# Nanobody Variants Against a DUF4329 Domain-Containing Protein

The target is a DUF4329 domain-containing protein from Cystobacterineae: MVGPFDSLMTLAPELCTVVKELPGATAGNTREGQEYCGVIYQRNFESAFYASHPSTLSHPLPMPGGRKSCRPPEFVSDPDAQTVNIYADFHSHPAITGFSPEDLQLRTQRYYFRMMFNPVCEIRLYDFQGRTVFILEGGQFVPVKRITDDLRGE

The starting nanobody, numbered sequentially along its chain, is: EVQVVESGGGLVQPGGSLRLSCAASGFASGTKVIVMAWYRQAPGNQHERVAIIADDGNTNYRDSVKGRFTISRDNAKNTGYLQMNSLKSEDTAVYYCATSTSYLSLLNNPFDYWGQGTQVTVSS

This is the structural model for those sequences.
């Protein structure tokens, strides 16, 4: 896992730095690139945030062009905690892109947010309840877009 | 106008208990309190978060109070509570209730609305 951190605002840039060193993470295109993913959580009885170890596993979606995607883990293996509270998933894009339409579609939600970042560590956060995309600027999440039923992607 | 009012503070001996209450009101129609938290500040110290609770019941606690303090809320009344047991002199502080209409406060984003504080004093 990656952590501890006092906030998601400090966690996210460091997590991006860790992921950028992984194979294919900054290839610049989806064909040769690799997404990495995990979850963001707190251990029960602790205030610090952690990220699960970025998955090296991708399950290719049945998509043209051989795109690779990542399924975040359903639970966290943390040897120092019996239970954890999962707040978000995260995934990386190997190209300088934002959320895809698929990233913003709600299928099953067990947590509050979806985070993504790209090779230049542009951090985006989607609030499922408020249907709002945020970008991390100046150490704070700033709202940049509200998602309606008519929107596709960013 | 949104108001947040704490009550239940006071003087107690070490090992004693107190229950703090936080009443939130004045929210616009269709807006509700999503996250409530208790902060405390002792003289000469910075604010520190003690406990946090979301409207779905999800909670978290500062390490120094775990097992001793319990946060709870009544969503219908927009009221939060902090049950403080096994109090120590180190718990002496002004306790503040904070409320937010966004889950971002679970990630330590700043809270929107704050009460005036209630004094808790633990002395032998």
């Amino acid at each position: 896992m990656v952590g501890p951190f006092d906030s998601l605002m400090t966690l996210a840039p460091e997590l991006c730095t860790v992921v950028k060193e992984l194979p294919g993470a900054t290839a610049g295109n989806t064909r040769e690139g690799q997404e990495y993913c995990g979850v963001i959580y707190q251990r029960n009885f602790e205030s610090a945030f952690y990220a699960s170890h970025p998955s090296t596993l991708s399950h290719p979606l049945p998509m043209p062009g051989g795109r690779k995607s990542c399924r975040p883990p359903e639970f966290v293996s943390d040897p120092d905690a019996q239970t954890v509270n999962i707040y978000a998933d995260f995934h990386s894009h190997p190209a300088i892109t934002g959320f895809s339409p698929e990233d913003l579609q709600l299928r099953t939600q067990r947590y509050y947010f979806r985070m993504m970042f790209n090779p230049v560590c542009e951090i985006r956060l989607y609030d499922f309840q408020g249907r709002t995309v945020f970008i991390l600027e100046g150490g704070q999440f700033v709202p940049v877009k509200r998602i309606t039923d008519d929107l596709r992607g960013e | 106008e949104v108001q947040v009012v704490e009550s239940g503070g006071g003087l107690v001996q070490p090992g004693g208990s107190l229950r703090l209450s936080c009443a939130a009101s004045g929210f616009a129609s269709g807006t509700k309190v999503i996250v409530m938290a208790w902060y405390r500040q002792a003289p000469g110290n910075q604010h520190e978060r003690v406990a946090i609770i979301a409207d779905d019941g999800n909670t978290n606690y500062r390490d120094s109070v775990k097992g001793r303090f319990t946060i709870s809320r009544d969503n219908a009344k927009n009221t939060g509570y902090l049950q403080m047991n096994s109090l120590k002199s180190e718990d002496t502080a002004v306790y503040y209730c904070a409320t937010s209409t966004s889950y971002l406060s679970l990630l330590n984003n700043p809270f929107d609305y704050w009460g005036q504080g209630t004094q808790v004093t633990v002395s032998s």

All structures here are computer models, and all binding effects are predicted from them rather than measured.

## 1. Y103T

Problem: What does the CDR3 swap Y103T do to the starting design?

Solution: It is predicted to weaken binding greatly. The binder's Tyr103 rests against target residues Tyr112, Phe113 and Gln129. Threonine is probably too short to cover this largely aromatic patch, and the mutant cannot be placed reliably. The start remains the running best.

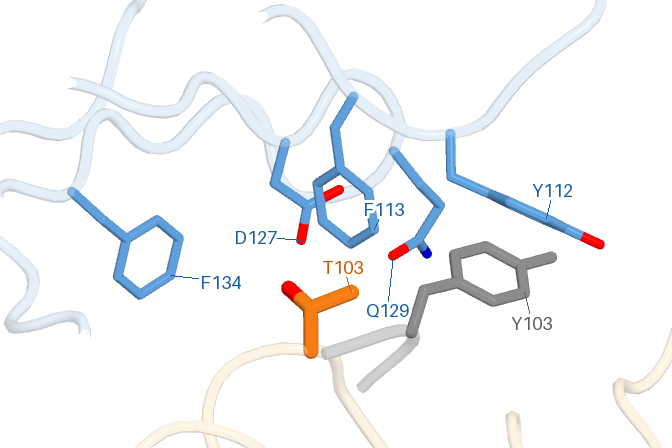
Y103T is overlaid on the earlier pose, with the old side chain gray, the new one orange and target residues, including Tyr112, Phe113 and Gln129, blue. Each close-up shows one of several predicted models, with close polar atoms joined by dashes; the text goes by what most predictions agree on, which may be fewer bonds.

## 2. D56R

Problem: How does D56R, in CDR2, fare?

Solution: The predicted effect is strongly negative. The binder's Asp56 touches and hydrogen-bonds to target Tyr112. Arginine's length and opposite charge may disrupt that pairing, though its contacts are uncertain.

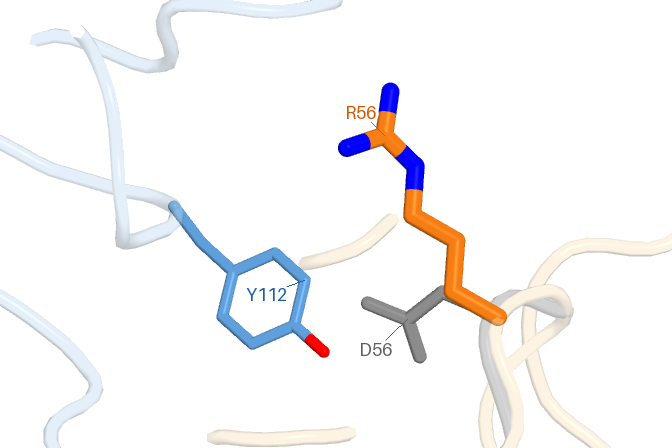
D56R is laid onto the earlier pose beside target Tyr112.

## 3. Y103K

Problem: What follows when Y103K puts lysine in CDR3?

Solution: The mutant underperforms badly in silico, with no dependable binding geometry. Lysine has reach, but presumably cannot replace a flat ring against target Tyr112 and Phe113.

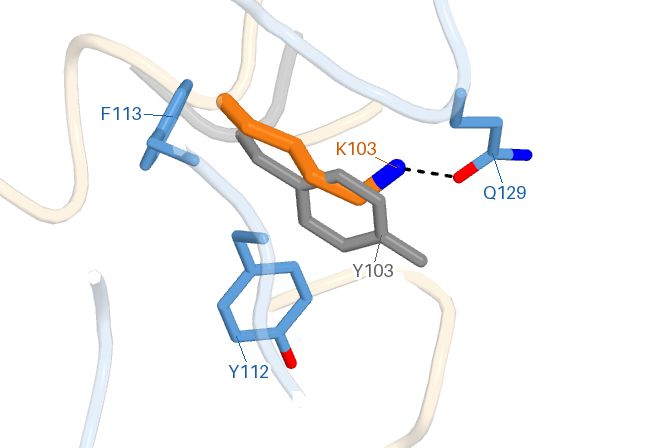
Y103K appears with target Tyr112, Phe113 and Gln129.

## 4. N60E and Y103Q

Problem: How do N60E in CDR2 and Y103Q in CDR3 act together?

Solution: They are predicted to impair binding severely. The binder's Asn60 hydrogen-bonds to target Gln42 and the backbone of Glu46. Glutamate lacks its hydrogen-bond donor, while glutamine removes the ring at 103. The new pose is uncertain, and neither swap can be blamed alone.

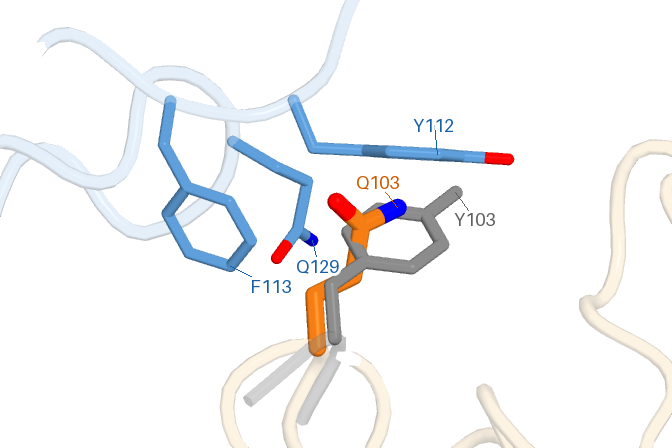
Y103Q is superimposed on the earlier pose near target Tyr112, Phe113 and Gln129.

## 5. N58P

Problem: What is the effect of N58P in CDR2?

Solution: The modelled interface deteriorates sharply, leaving no trustworthy pose. The binder's Asn58 hydrogen-bonds to target Tyr112. Proline has no polar side chain to do this and may also distort the loop.

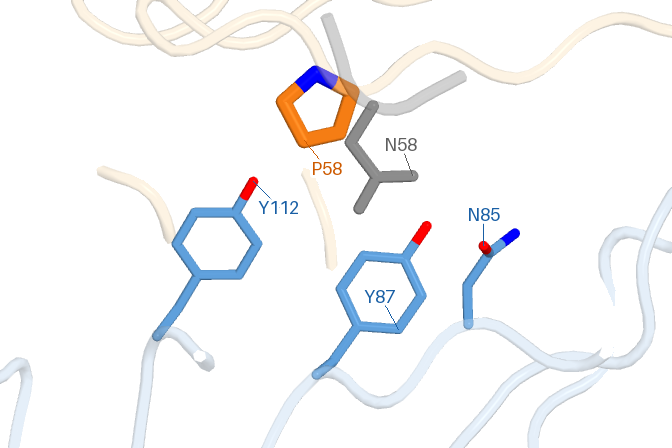
N58P is shown with target Asn85, Tyr87 and Tyr112.

## 6. Y103R

Problem: How does Y103R compare with the running best?

Solution: It underperforms in silico, though less drastically than the earlier swaps here. Arginine's flat guanidinium group might partly imitate a ring against target Tyr112 and Phe113, but the pose is too uncertain to tell.

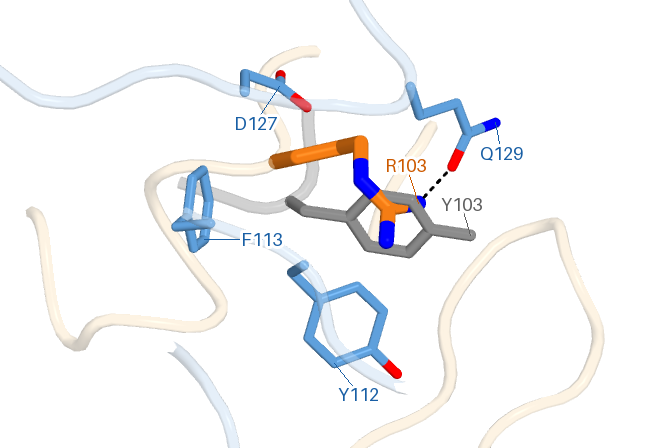
Y103R sits among target Tyr112, Phe113, Asp127 and Gln129.

## 7. S102A and L107R

Problem: What happens with S102A and L107R, both in CDR3?

Solution: The predicted effect is heavily negative, and no reliable complex emerges. The binder's Ser102 only grazes target Asp127, whereas its Leu107 nestles against target Leu8, Phe49, Tyr87 and Phe113. A charge in that hydrophobic pocket is a plausible cause, although the swaps are not tested separately.

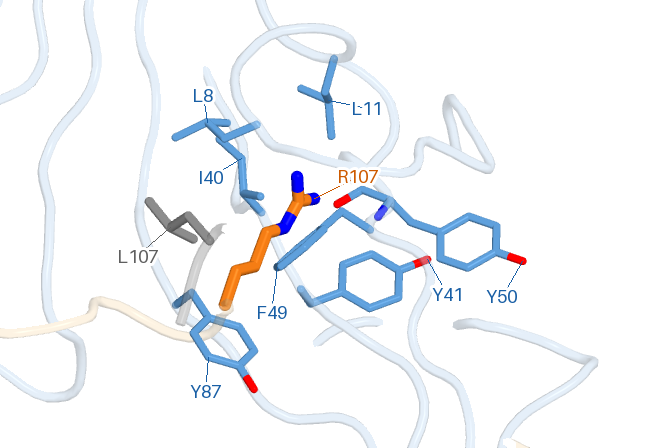
L107R is placed on the earlier pose near target Leu8, Phe49 and Tyr87.

## 8. D56I and N60K

Problem: Where does the CDR2 pair D56I and N60K rank?

Solution: It is predicted to weaken binding substantially. Isoleucine cannot keep Asp56's hydrogen bond to target Tyr112, and lysine may be too long for Asn60's place by target Gln42 and Glu46. Either could matter, and the new contacts are unresolved.

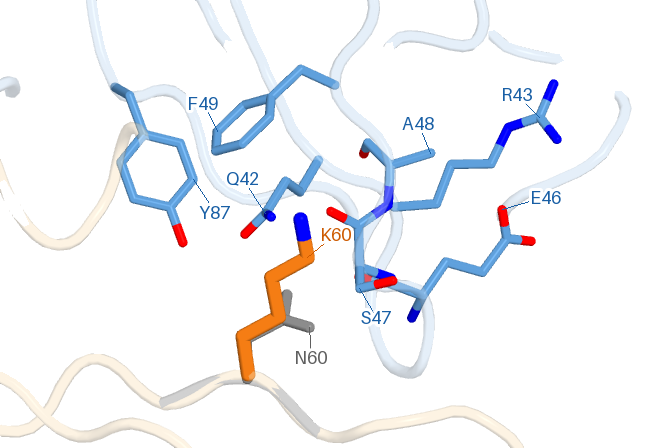
N60K is overlaid on the earlier pose beside target Gln42, Glu46 and Ser47.

## 9. S102H and L107I

Problem: What comes of combining S102H and L107I in CDR3?

Solution: The modelled interface improves, and this mutant becomes the running best. His102, like serine, only brushes target Asp127. Ile107 keeps target Leu8, Phe49 and Phe113 as neighbors and trades Tyr87 for Phe141.

Elsewhere, binder Asn58 gains a hydrogen bond to target Tyr87, binder Asn60 meets target Ser47, and framework Lys66 hydrogen-bonds to the target's Phe45 backbone. Binder Thr59 loses its backbone hydrogen bond to target Asn85. Isoleucine may seat the loop differently while keeping the pocket hydrophobic, but the credit belongs to the pair.

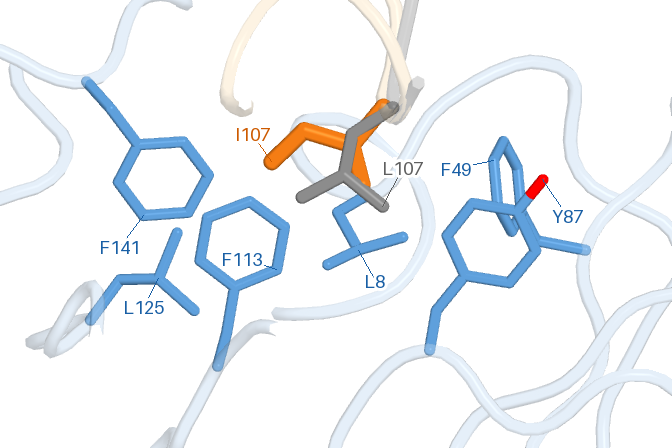
L107I is drawn with target Leu8, Phe49, Tyr87, Phe113 and Phe141.

## 10. P110N

Problem: How does the running best respond to P110N in CDR3?

Solution: The predicted effect is positive, so the swap is carried forward. The binder's Pro110 leans on target Gln140, while Asn110 has no lasting partner, and neighboring Asn109 loses a hydrogen bond to the target's Phe141 backbone. These contacts do not explain the gain; removing proline might let the loop relax.

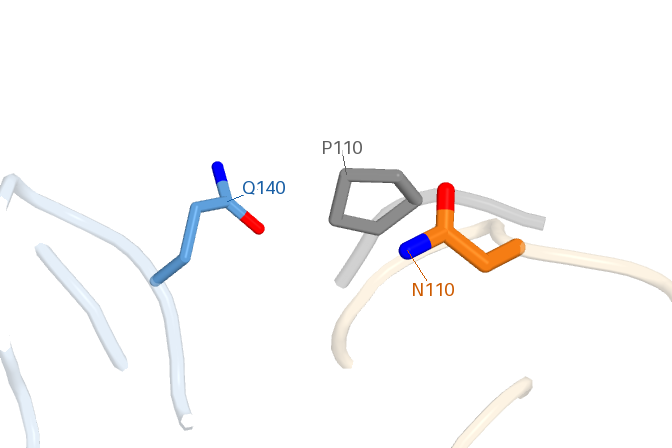
P110N appears beside target Gln140.

## 11. T31V

Problem: What does T31V do in CDR1?

Solution: Predicted binding is essentially unchanged, and the swap is not kept. Neither threonine nor the similarly sized valine makes persistent contact with the target.

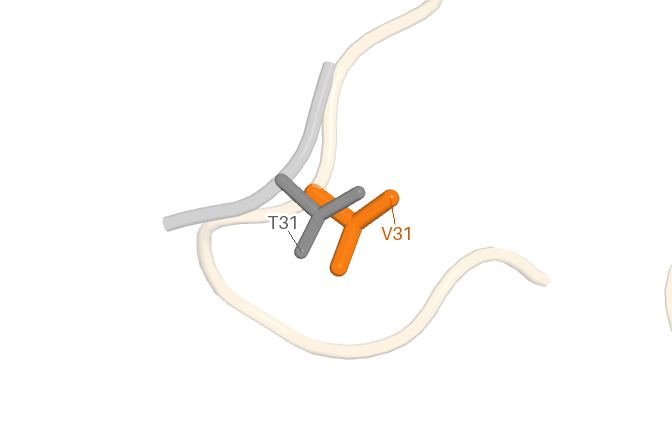
T31V is shown with no target residue near enough to draw.

## 12. I34Q and Y103W

Problem: How does I34Q in CDR1 perform alongside Y103W in CDR3?

Solution: The mutant underperforms by a wide margin in silico. Binder residue 34 skims target Gln129 before and after, and Trp103 meets the same three target residues as tyrosine, so the contacts offer no explanation. Tryptophan's bulk or glutamine's polarity could be responsible.

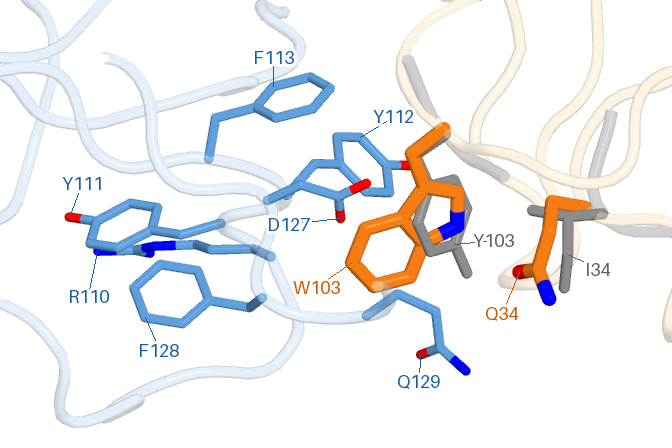
Y103W and I34Q are pictured with target Tyr112, Phe113 and Gln129.

## 13. N58S

Problem: What results from N58S in CDR2?

Solution: It is predicted to impair binding greatly. In the running best, Asn58 hydrogen-bonds to target Asn85, Tyr87 and Tyr112. Serine only just reaches Asn85 and Tyr112, suggesting that this network needs the amide's length as well as its polarity.

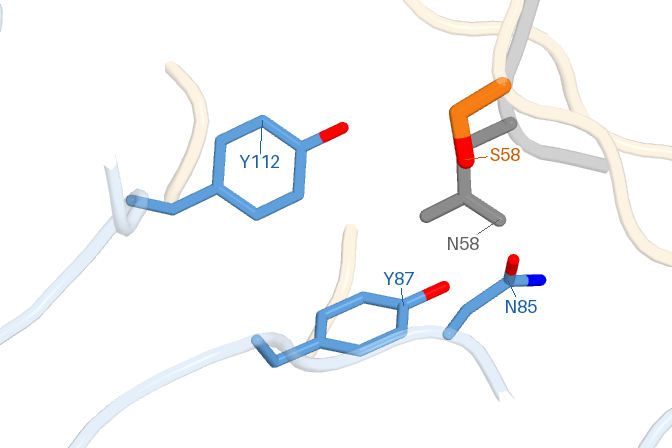
N58S is seen with target Asn85, Tyr87 and Tyr112.

## 14. Y103E

Problem: What happens when Y103E introduces an acid into CDR3?

Solution: The modelled interface deteriorates drastically, and the binder's placement becomes uncertain. Glutamate offers no ring to target Tyr112 and Phe113, and nearby target Asp127 may repel it.

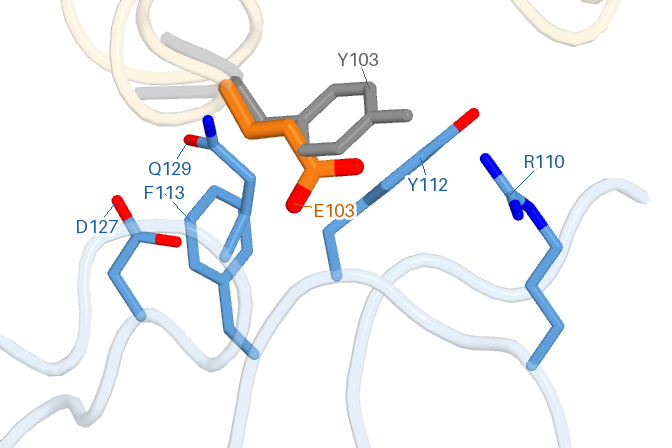
Y103E is laid onto the earlier pose near target Tyr112, Phe113 and Asp127.

## 15. N60Q

Problem: How does N60Q, which lengthens a CDR2 side chain by one carbon, fare?

Solution: The predicted effect is strongly negative. Gln60 still hydrogen-bonds to target Gln42 and now lies against it, but loses asparagine's bond to the target's Glu46 backbone and its contact with Ser47. The longer amide apparently cannot serve both hydrogen-bond partners.

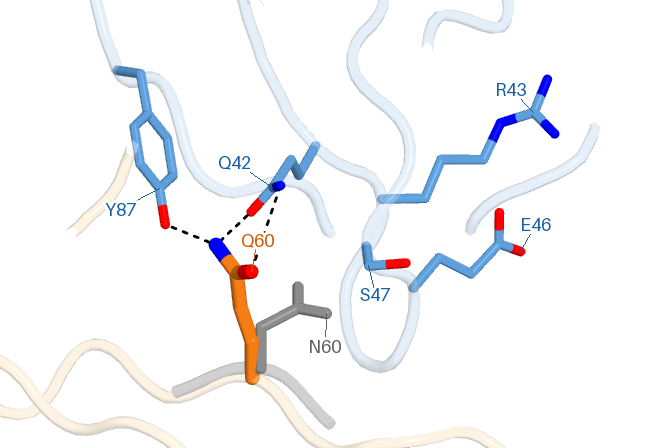
N60Q is displayed with target Gln42, Glu46 and Ser47.

## 16. D56S

Problem: What is the outcome of D56S in CDR2?

Solution: This swap is predicted to weaken binding severely, with no credible pose. Although polar, serine probably lacks the reach or charge behind aspartate's hydrogen bond to target Tyr112.

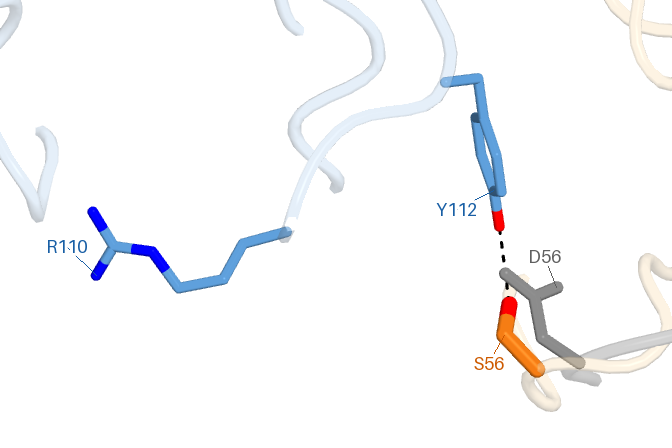
D56S appears with target Arg110 and Tyr112.

## 17. T59I

Problem: How does T59I, in CDR2, compare with the running best?

Solution: It outperforms the running best in silico and replaces it. The binder's Thr59 hardly reaches target Asn85, whereas Ile59 lies against target Phe45. The backbones of binder Ile59 and Tyr61 both hydrogen-bond to that of Phe45, so the nonpolar side chain may help draw the chains together.

Binder Asn58 and Asn60 also gain packing against target Tyr87 and Glu46, respectively. In exchange, binder Lys66 leaves target Phe45, and binder Tyr103 loses touch with target Phe113.

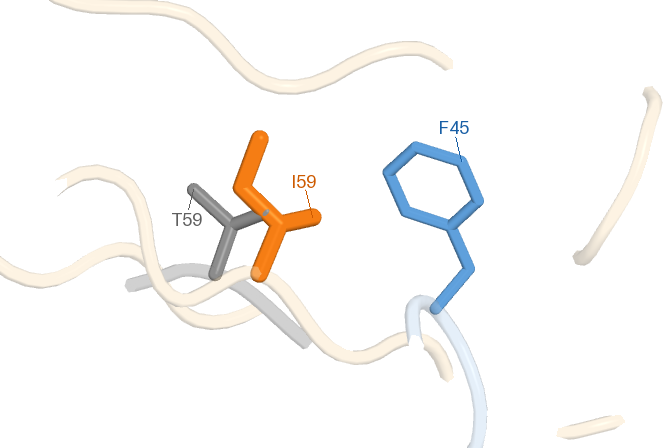
T59I is shown beside target Phe45.

## The overall best and what the target favors

The best design carries T59I, S102H, L107I and P110N. It far outperforms the start in silico, and its interface is predicted with confidence.

Its sequence is: EVQVVESGGGLVQPGGSLRLSCAASGFASGTKVIVMAWYRQAPGNQHERVAIIADDGNINYRDSVKGRFTISRDNAKNTGYLQMNSLKSEDTAVYYCATSTHYLSLINNNFDYWGQGTQVTVSS

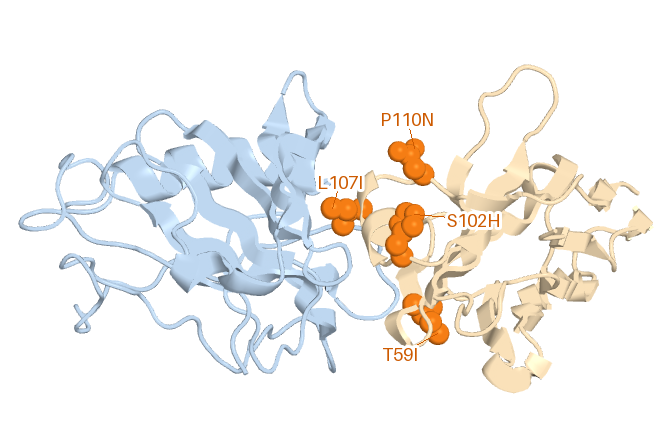
The final complex shows the target in pale blue, the binder in pale orange and side chains that differ from the start as orange spheres.

In the binder's CDR3, the predictions favor aromatic and aliphatic side chains. Tyr103 lies against target Tyr112 and Gln129, and every mutant replacing it underperforms. Position 107 suits a branched hydrophobic residue, with isoleucine meeting target Leu8, Tyr87, Phe113 and Phe141. Binder Leu104 and Leu106, never varied, cover more of the target's aromatic surface. At 110, asparagine is preferred to proline.

In CDR2, they favor precisely sized polar groups: Asp56 for target Tyr112, Asn58 for target Asn85, Tyr87 and Tyr112, and Asn60 for target Gln42, Tyr87 and the Glu46 backbone. Among these, hydrophobic Ile59 suits target Phe45.

The predictions argue against replacing Tyr103, shortening the side chains at 56 or 58, putting arginine at 56 or proline at 58, and lengthening the side chain at 60. A charge at 107 also looks unfavorable, though that evidence comes from a paired swap.